# A nanobody interface on a YkuI C-terminal domain-containing protein

The starting design is a 113-residue nanobody set against a YkuI C-terminal domain-containing protein from Halalkalibacter wakoensis, which it meets with all three CDRs and part of its framework. Nothing here has been tested at the bench: the structures and all effects on binding are computed. Numbering is sequential along each chain rather than following an antibody scheme.

Target sequence: MESQFTLTNELTTQLKQTMKTISPDDTFDEMIRKVATDCDRYAFRIYVCDAEGFQQSSNAEKSQDNKWVLIEEGRFKNWSWRPYFLENIVRMNIEKRGFLSDLYTDIERDERIRTYSYPITDNLFLFLDIPYNYLFEQEGLL

Starting design: QVQLQESGGGLVQPGGSLRLSCAASGTSRRLTQAGWYRQAPGKERELVASITRKGTAYYAESVEGRFTISRDNVKNTLYLQMNSLKPEDTAMYYCRDIYSRSWGQGTQVTVSS

In silico complex, binder last:
Amino acid sequence: MESQFTLTNELTTQLKQTMKTISPDDTFDEMIRKVATDCDRYAFRIYVCDAEGFQQSSNAEKSQDNKWVLIEEGRFKNWSWRPYFLENIVRMNIEKRGFLSDLYTDIERDERIRTYSYPITDNLFLFLDIPYNYLFEQEGLL
Amino acid sequence: QVQLQESGGGLVQPGGSLRLSCAASGTSRRLTQAGWYRQAPGKERELVASITRKGTAYYAESVEGRFTISRDNVKNTLYLQMNSLKPEDTAMYYCRDIYSRSWGQGTQVTVSS
């Protein structure tokens, strides 16, 4: 059975290891492909934004056949209006750690999701969108 | 981390061209990934072009095909070539290294007849 606390710790641990594999010459799209591989069981969408909410990468998105593809549509869009986005950036800059959001409605999928945010630098942040039912299925009680 | 100074703006007629420059100051480290942003009066700032250290460029849909971002790593300078300018391109233009949160003074581009 997995809680929000356990999920946060697992993601933090995994992303710390994944960041050690990122070359300074990697593009953000190359970075999110590596994250997708290492975080396959957690996330369905992965992207990089700056502190003002400008998306700097494509979306890495998990398709219906569980394969990751890069989707350009999100690049340069601004996501600062999304729930928890600015709050978590402030917290990451103060506490230097990742944060899992409360549930909110994803506009593109019209589904409730959580977003795990992780600081790459003081101005760059990784975002992993996690399905509503991840914790539900992992808790195993239903 | 890198301080940048914008230049090259001006007044042009629709259909005209301008080339913006963005120079890194002093003995700063080389530019990493960098981008051009713009802000029109009463509008939110938008990212219009970015370029990686190795020269891969990305563009907003509104400027793709008309704007070209480039870099000169010897001069540590970023450029934005703007062709086929439209009145809706009128804005203050800013460059910024993607790892910095600081904004420079910008350079004004005004497209009007």

In CDR1, Q33 rests on target F28. In CDR2, R53 and K54 meet target D25, S50 touches target F76, and Y58 lies against target R75 and F76. Framework residues Y37 and L47 cover target F54. In CDR3, R96 forms salt bridges with target D50 and E52, while residues 98 to 101 run past target T121, N123 and L124. Each mutant is compared with the parent sequence, meaning the best design up to that point.

## The acidic residues and CDR2

Changing K to V at position 54 and R to N at position 96 appears, in the model, to impair binding severely. In the parent sequence, K54 lies on target D25 and R96 pairs with target D50 and E52. The mutant has no dependable docked structure and is discarded. Removing two positive charges that face acidic residues is a plausible cause, though their effects cannot be separated.

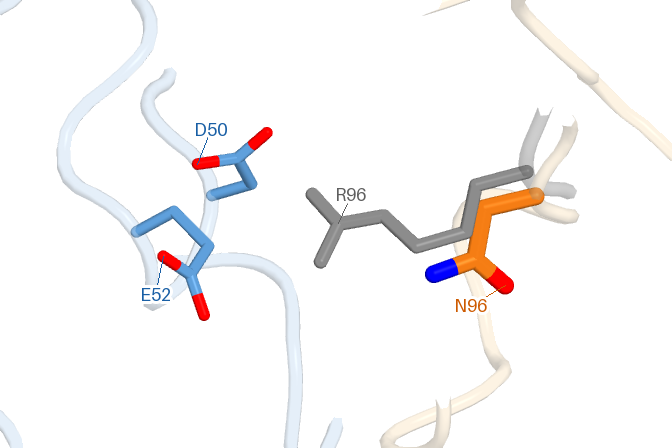
R to N at position 96 beside target D50 and E52, with the old side chain gray, the new one orange and target residues blue. In every panel, a dashed line is a polar contact in that particular model; only those that persist from model to model count as bonds in the text.

Changing T to S at position 52 and Y to W at position 58 improves predicted binding. Residue 52 only grazes target T27 in either form, whereas the larger ring of W58 keeps target R75 and F76 and also reaches T27. Hydrogen bonds appear from binder Y37 to target D50 and from the backbone of binder Y99 to target T121. This comparison alone credits neither mutation, and both enter the parent sequence.

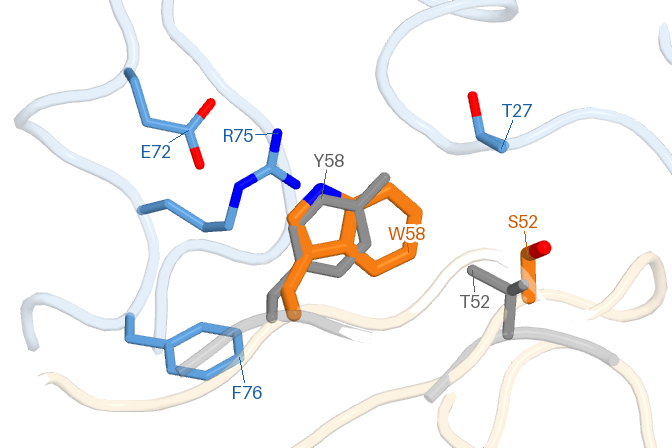
Y to W at position 58 and T to S at position 52, with target T27, E72, R75 and F76.

## CDR3 and the neighbouring charges

The next mutant has I to V at position 98: a far worse binder by prediction. I98 sits against target F28 and Q56, with a backbone hydrogen bond to target N123. In the mutant the nanobody shifts, V98 meets target K77, N78 and W81, and salt bridges to target D25 and E52 disappear. Valine is only one carbon smaller, which suggests that a close fit here helps set the orientation.

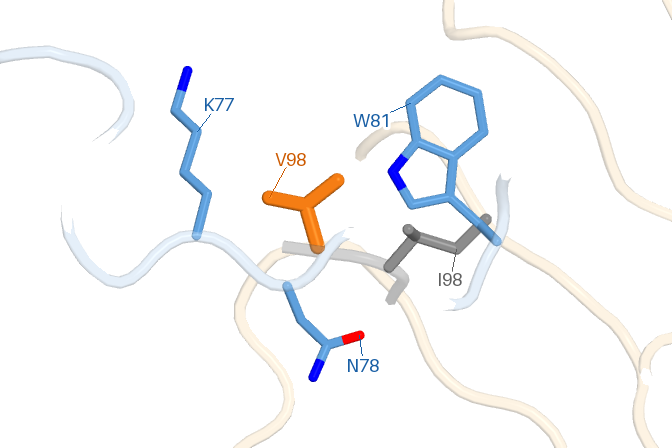
I to V at position 98 with target K77, N78 and W81, the old binder overlaid on the new pose.

Combining R to L at position 53 with R to F at position 96 appears to impair predicted binding greatly. These arginines pair with target D25 and E52 respectively, and the mutant cannot be placed reliably. Hydrophobic side chains offer nothing to balance a carboxylate, which probably accounts for the loss.

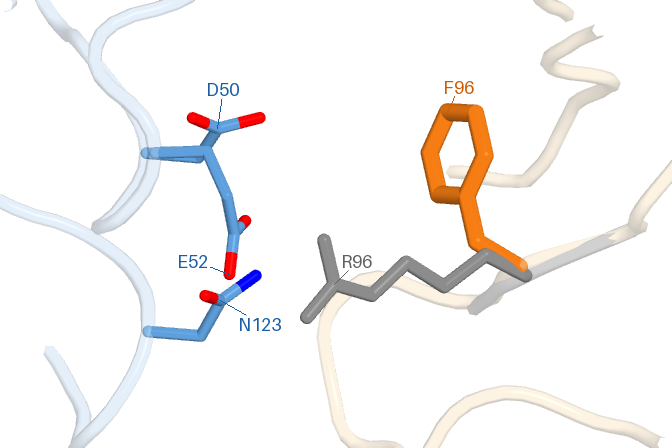
R to F at position 96, with target D50, E52 and N123.

Changing K to L at position 54 and Y to I at position 99 sharply weakens modelled binding. K54 adjoins target D25, and the ring of Y99 spans target F28, T121 and L124. No convincing complex emerges, and either the lost charge or the lost aromatic surface could be responsible.

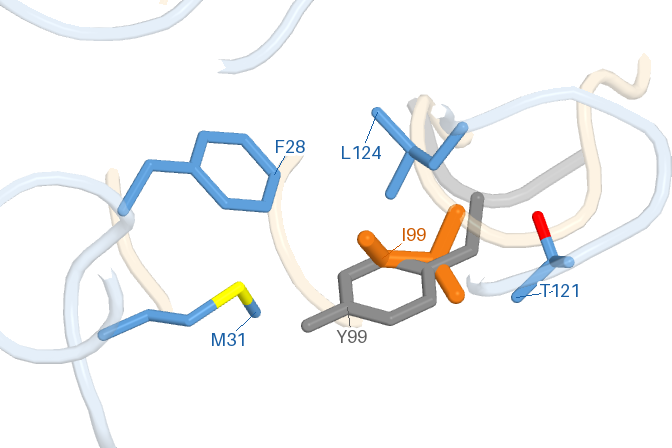
Y to I at position 99, with target F28, M31, T121 and L124.

K to R at position 54 is then paired with I to V at position 98: a much worse predicted binder. Arginine retains the charge beside target D25, yet the nanobody finds no settled position. Since V98 is damaging alone, this mutant says little about R54.

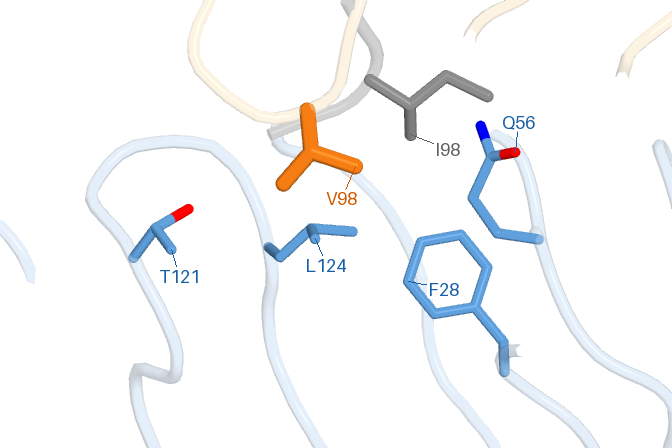
I to V at position 98, with target F28, Q56, T121 and L124.

## The aromatic face and its margins

Q to Y at position 33 appears to impair computed binding heavily. Q33 lies against target F28, and although an aromatic partner might seem suitable, the model cannot dock the mutant with confidence. The rigid ring may fit poorly where a flexible glutamine sits.

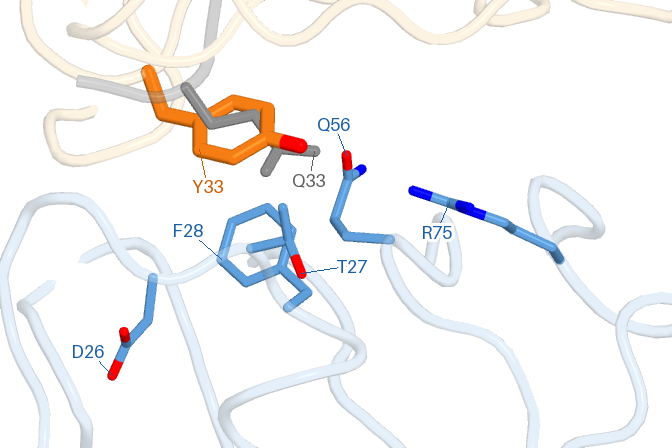
Q to Y at position 33, with target D26, T27, F28, Q56 and R75.

Changing I to Y at position 98 and Y to V at position 99 greatly weakens predicted binding. Both original residues touch target F28, with I98 also on target Q56 and Y99 on target T121 and L124. The mutant has no credible binding mode, so an aromatic and a branched side chain seem unable to trade places here.

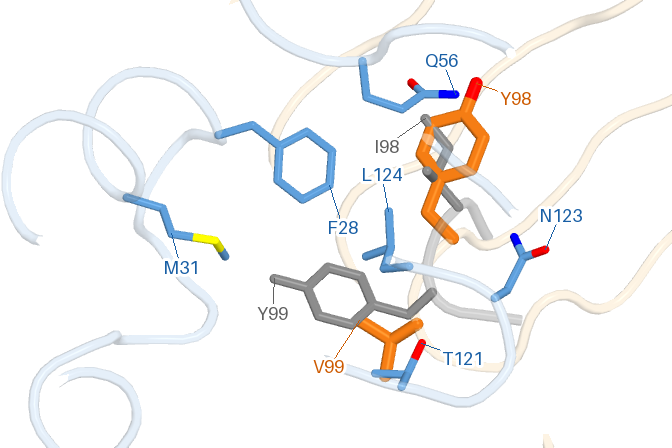
I to Y at position 98 and Y to V at position 99, with target F28, Q56, T121 and L124.

Another mutant carries S to F at position 50: a far worse binder in the model. The small serine lies directly against target F76, and with phenylalanine the placement becomes uncertain. There is probably too little room for a second ring.

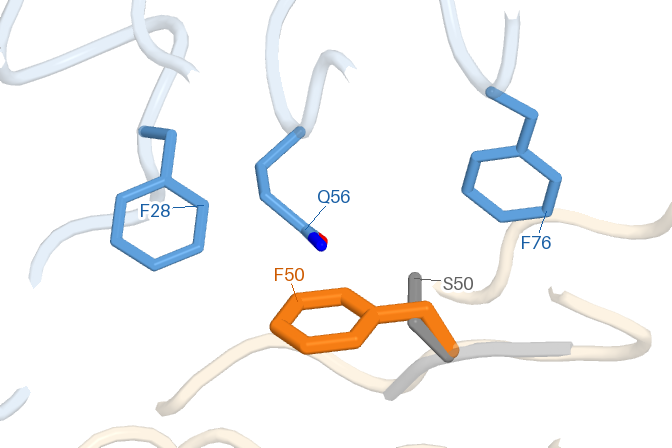
S to F at position 50, with target F28, Q56 and F76.

Changing S to N at position 52 and R to T at position 101 appears to impair modelled binding severely. N52, like serine, only brushes target T27. R101 lies along target D122 and N123 and hydrogen bonds to the D122 backbone, whereas T101 makes no lasting contact. Binder Y37, I98 and Y99 also lose contacts with target D50, Q56 and F28 respectively. The shorter reach at 101 is a likely contributor, but N52 may share the cost.

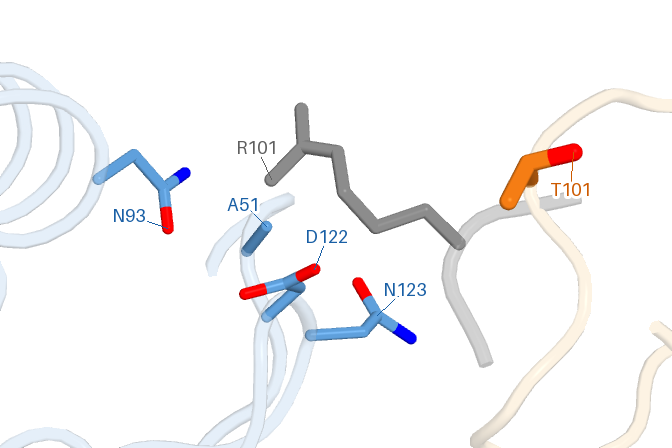
R to T at position 101, with target A51, N93, D122 and N123.

Q to G at position 33 drastically weakens predicted binding. Glycine removes the side chain that meets target F28, and no reliable complex forms. Avoiding bulk at this position is evidently not enough.

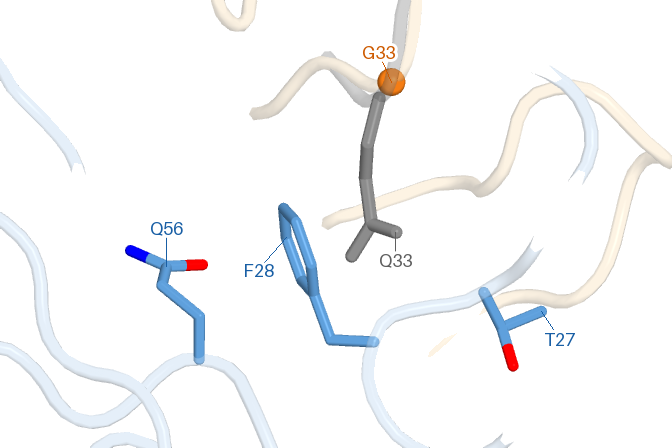
Q to G at position 33, with target T27, F28 and Q56.

Q to N at position 33 follows: again a far worse predicted binder. Asparagine keeps the amide but is one methylene shorter, and the model loses the arrangement on target F28. Together, the three substitutions suggest that both the length and the shape of glutamine matter. The parent sequence retains Q33.

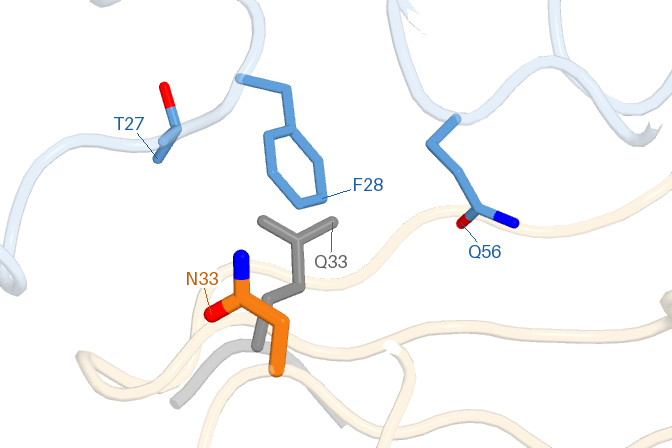
Q to N at position 33, with target T27, F28 and Q56.

## The CDR2 and CDR3 flanks

W to Y at position 58 appears to improve predicted binding. The restored tyrosine keeps target R75 and F76 but gives up target T27, which binder T56 now touches, and binder R96 gains a hydrogen bond to target N123. This mutant becomes the parent sequence. It differs from the start only by S52, so the earlier gain seems to belong to the serine, although its faint contact does not explain why.

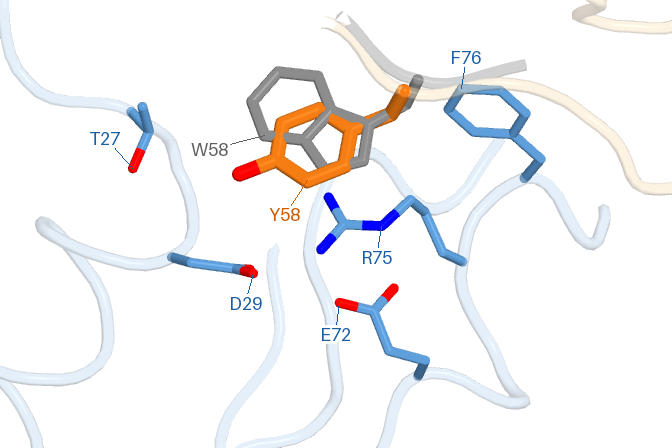
W to Y at position 58, with target T27, D29, E72, R75 and F76.

R to I at position 101 weakens computed binding. Isoleucine still touches target N123 but loses target D122, including the hydrogen bond to its backbone. Binder I98 gains target L124, but hydrogen bonds vanish from binder Y37 to target D50 and Q56, and from binder R96 to target N123. As with threonine, a short branched side chain seems unable to replace a long hydrogen bond donor.

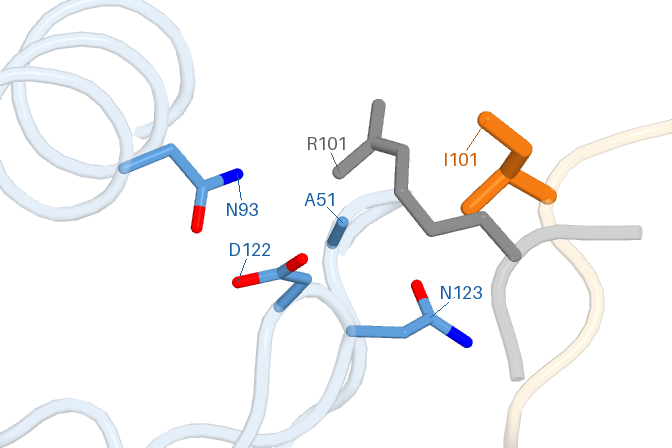
R to I at position 101, with target A51, N93, D122 and N123.

A further mutant has Y to F at position 58: a worse binder by prediction. Phenylalanine keeps target R75 but loses target F76, and binder R45 leaves target F54. The hydroxyl may help seat the ring, though no hydrogen bond from it is evident.

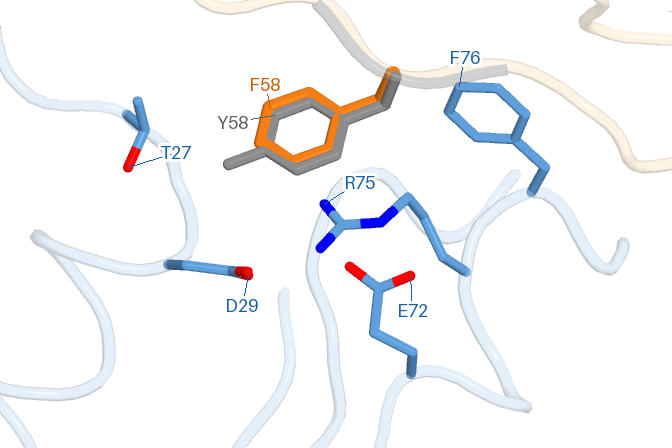
Y to F at position 58, with target T27, D29, E72, R75 and F76.

Changing S to R at position 50 and R to Y at position 96 appears to impair predicted binding greatly. The parent sequence has S50 against target F76 and R96 engaging target D50, E52 and N123, while the mutant cannot be docked convincingly. Crowding at 50, lost charge at 96, or both could explain this.

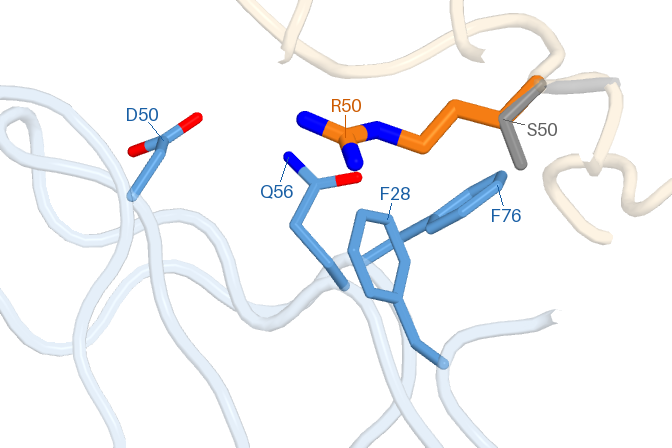
S to R at position 50, with target F28, D50, Q56 and F76.

## The interface as a whole

The best design carries one net mutation, T to S at position 52. Its interface is modelled with confidence, and it is predicted to bind far better than the starting design.

Final design: QVQLQESGGGLVQPGGSLRLSCAASGTSRRLTQAGWYRQAPGKERELVASISRKGTAYYAESVEGRFTISRDNVKNTLYLQMNSLKPEDTAMYYCRDIYSRSWGQGTQVTVSS

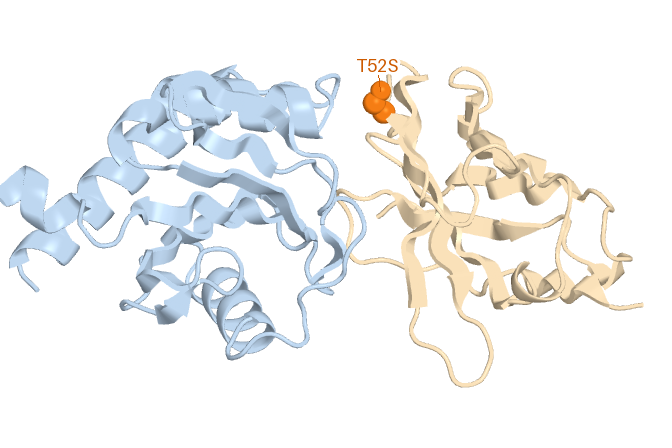
The final complex, with the target pale blue, the binder pale orange and the side chain that differs from the start as orange spheres.

The predictions favor a closely fitted cover for the target's aromatic residues. Target F28 is met by binder Q33, which also hydrogen bonds to the backbone of target D26, and by I98 and Y99. Target F76 suits a small serine at binder position 50 and tyrosine, rather than tryptophan or phenylalanine, at 58. Serine is preferred to threonine at binder position 52.

The predictions also favor positive charge opposite the target's acids: binder R53 and K54 at target D25, R96 at target D50 and E52, and R101 along target D122. The evidence for 53, 54 and 96, as for Y99, comes only from double mutants. The changes to avoid, on these models, are neutralizing those charges, adding bulk at 50, shortening 98 or 101, and making 33 either larger or smaller.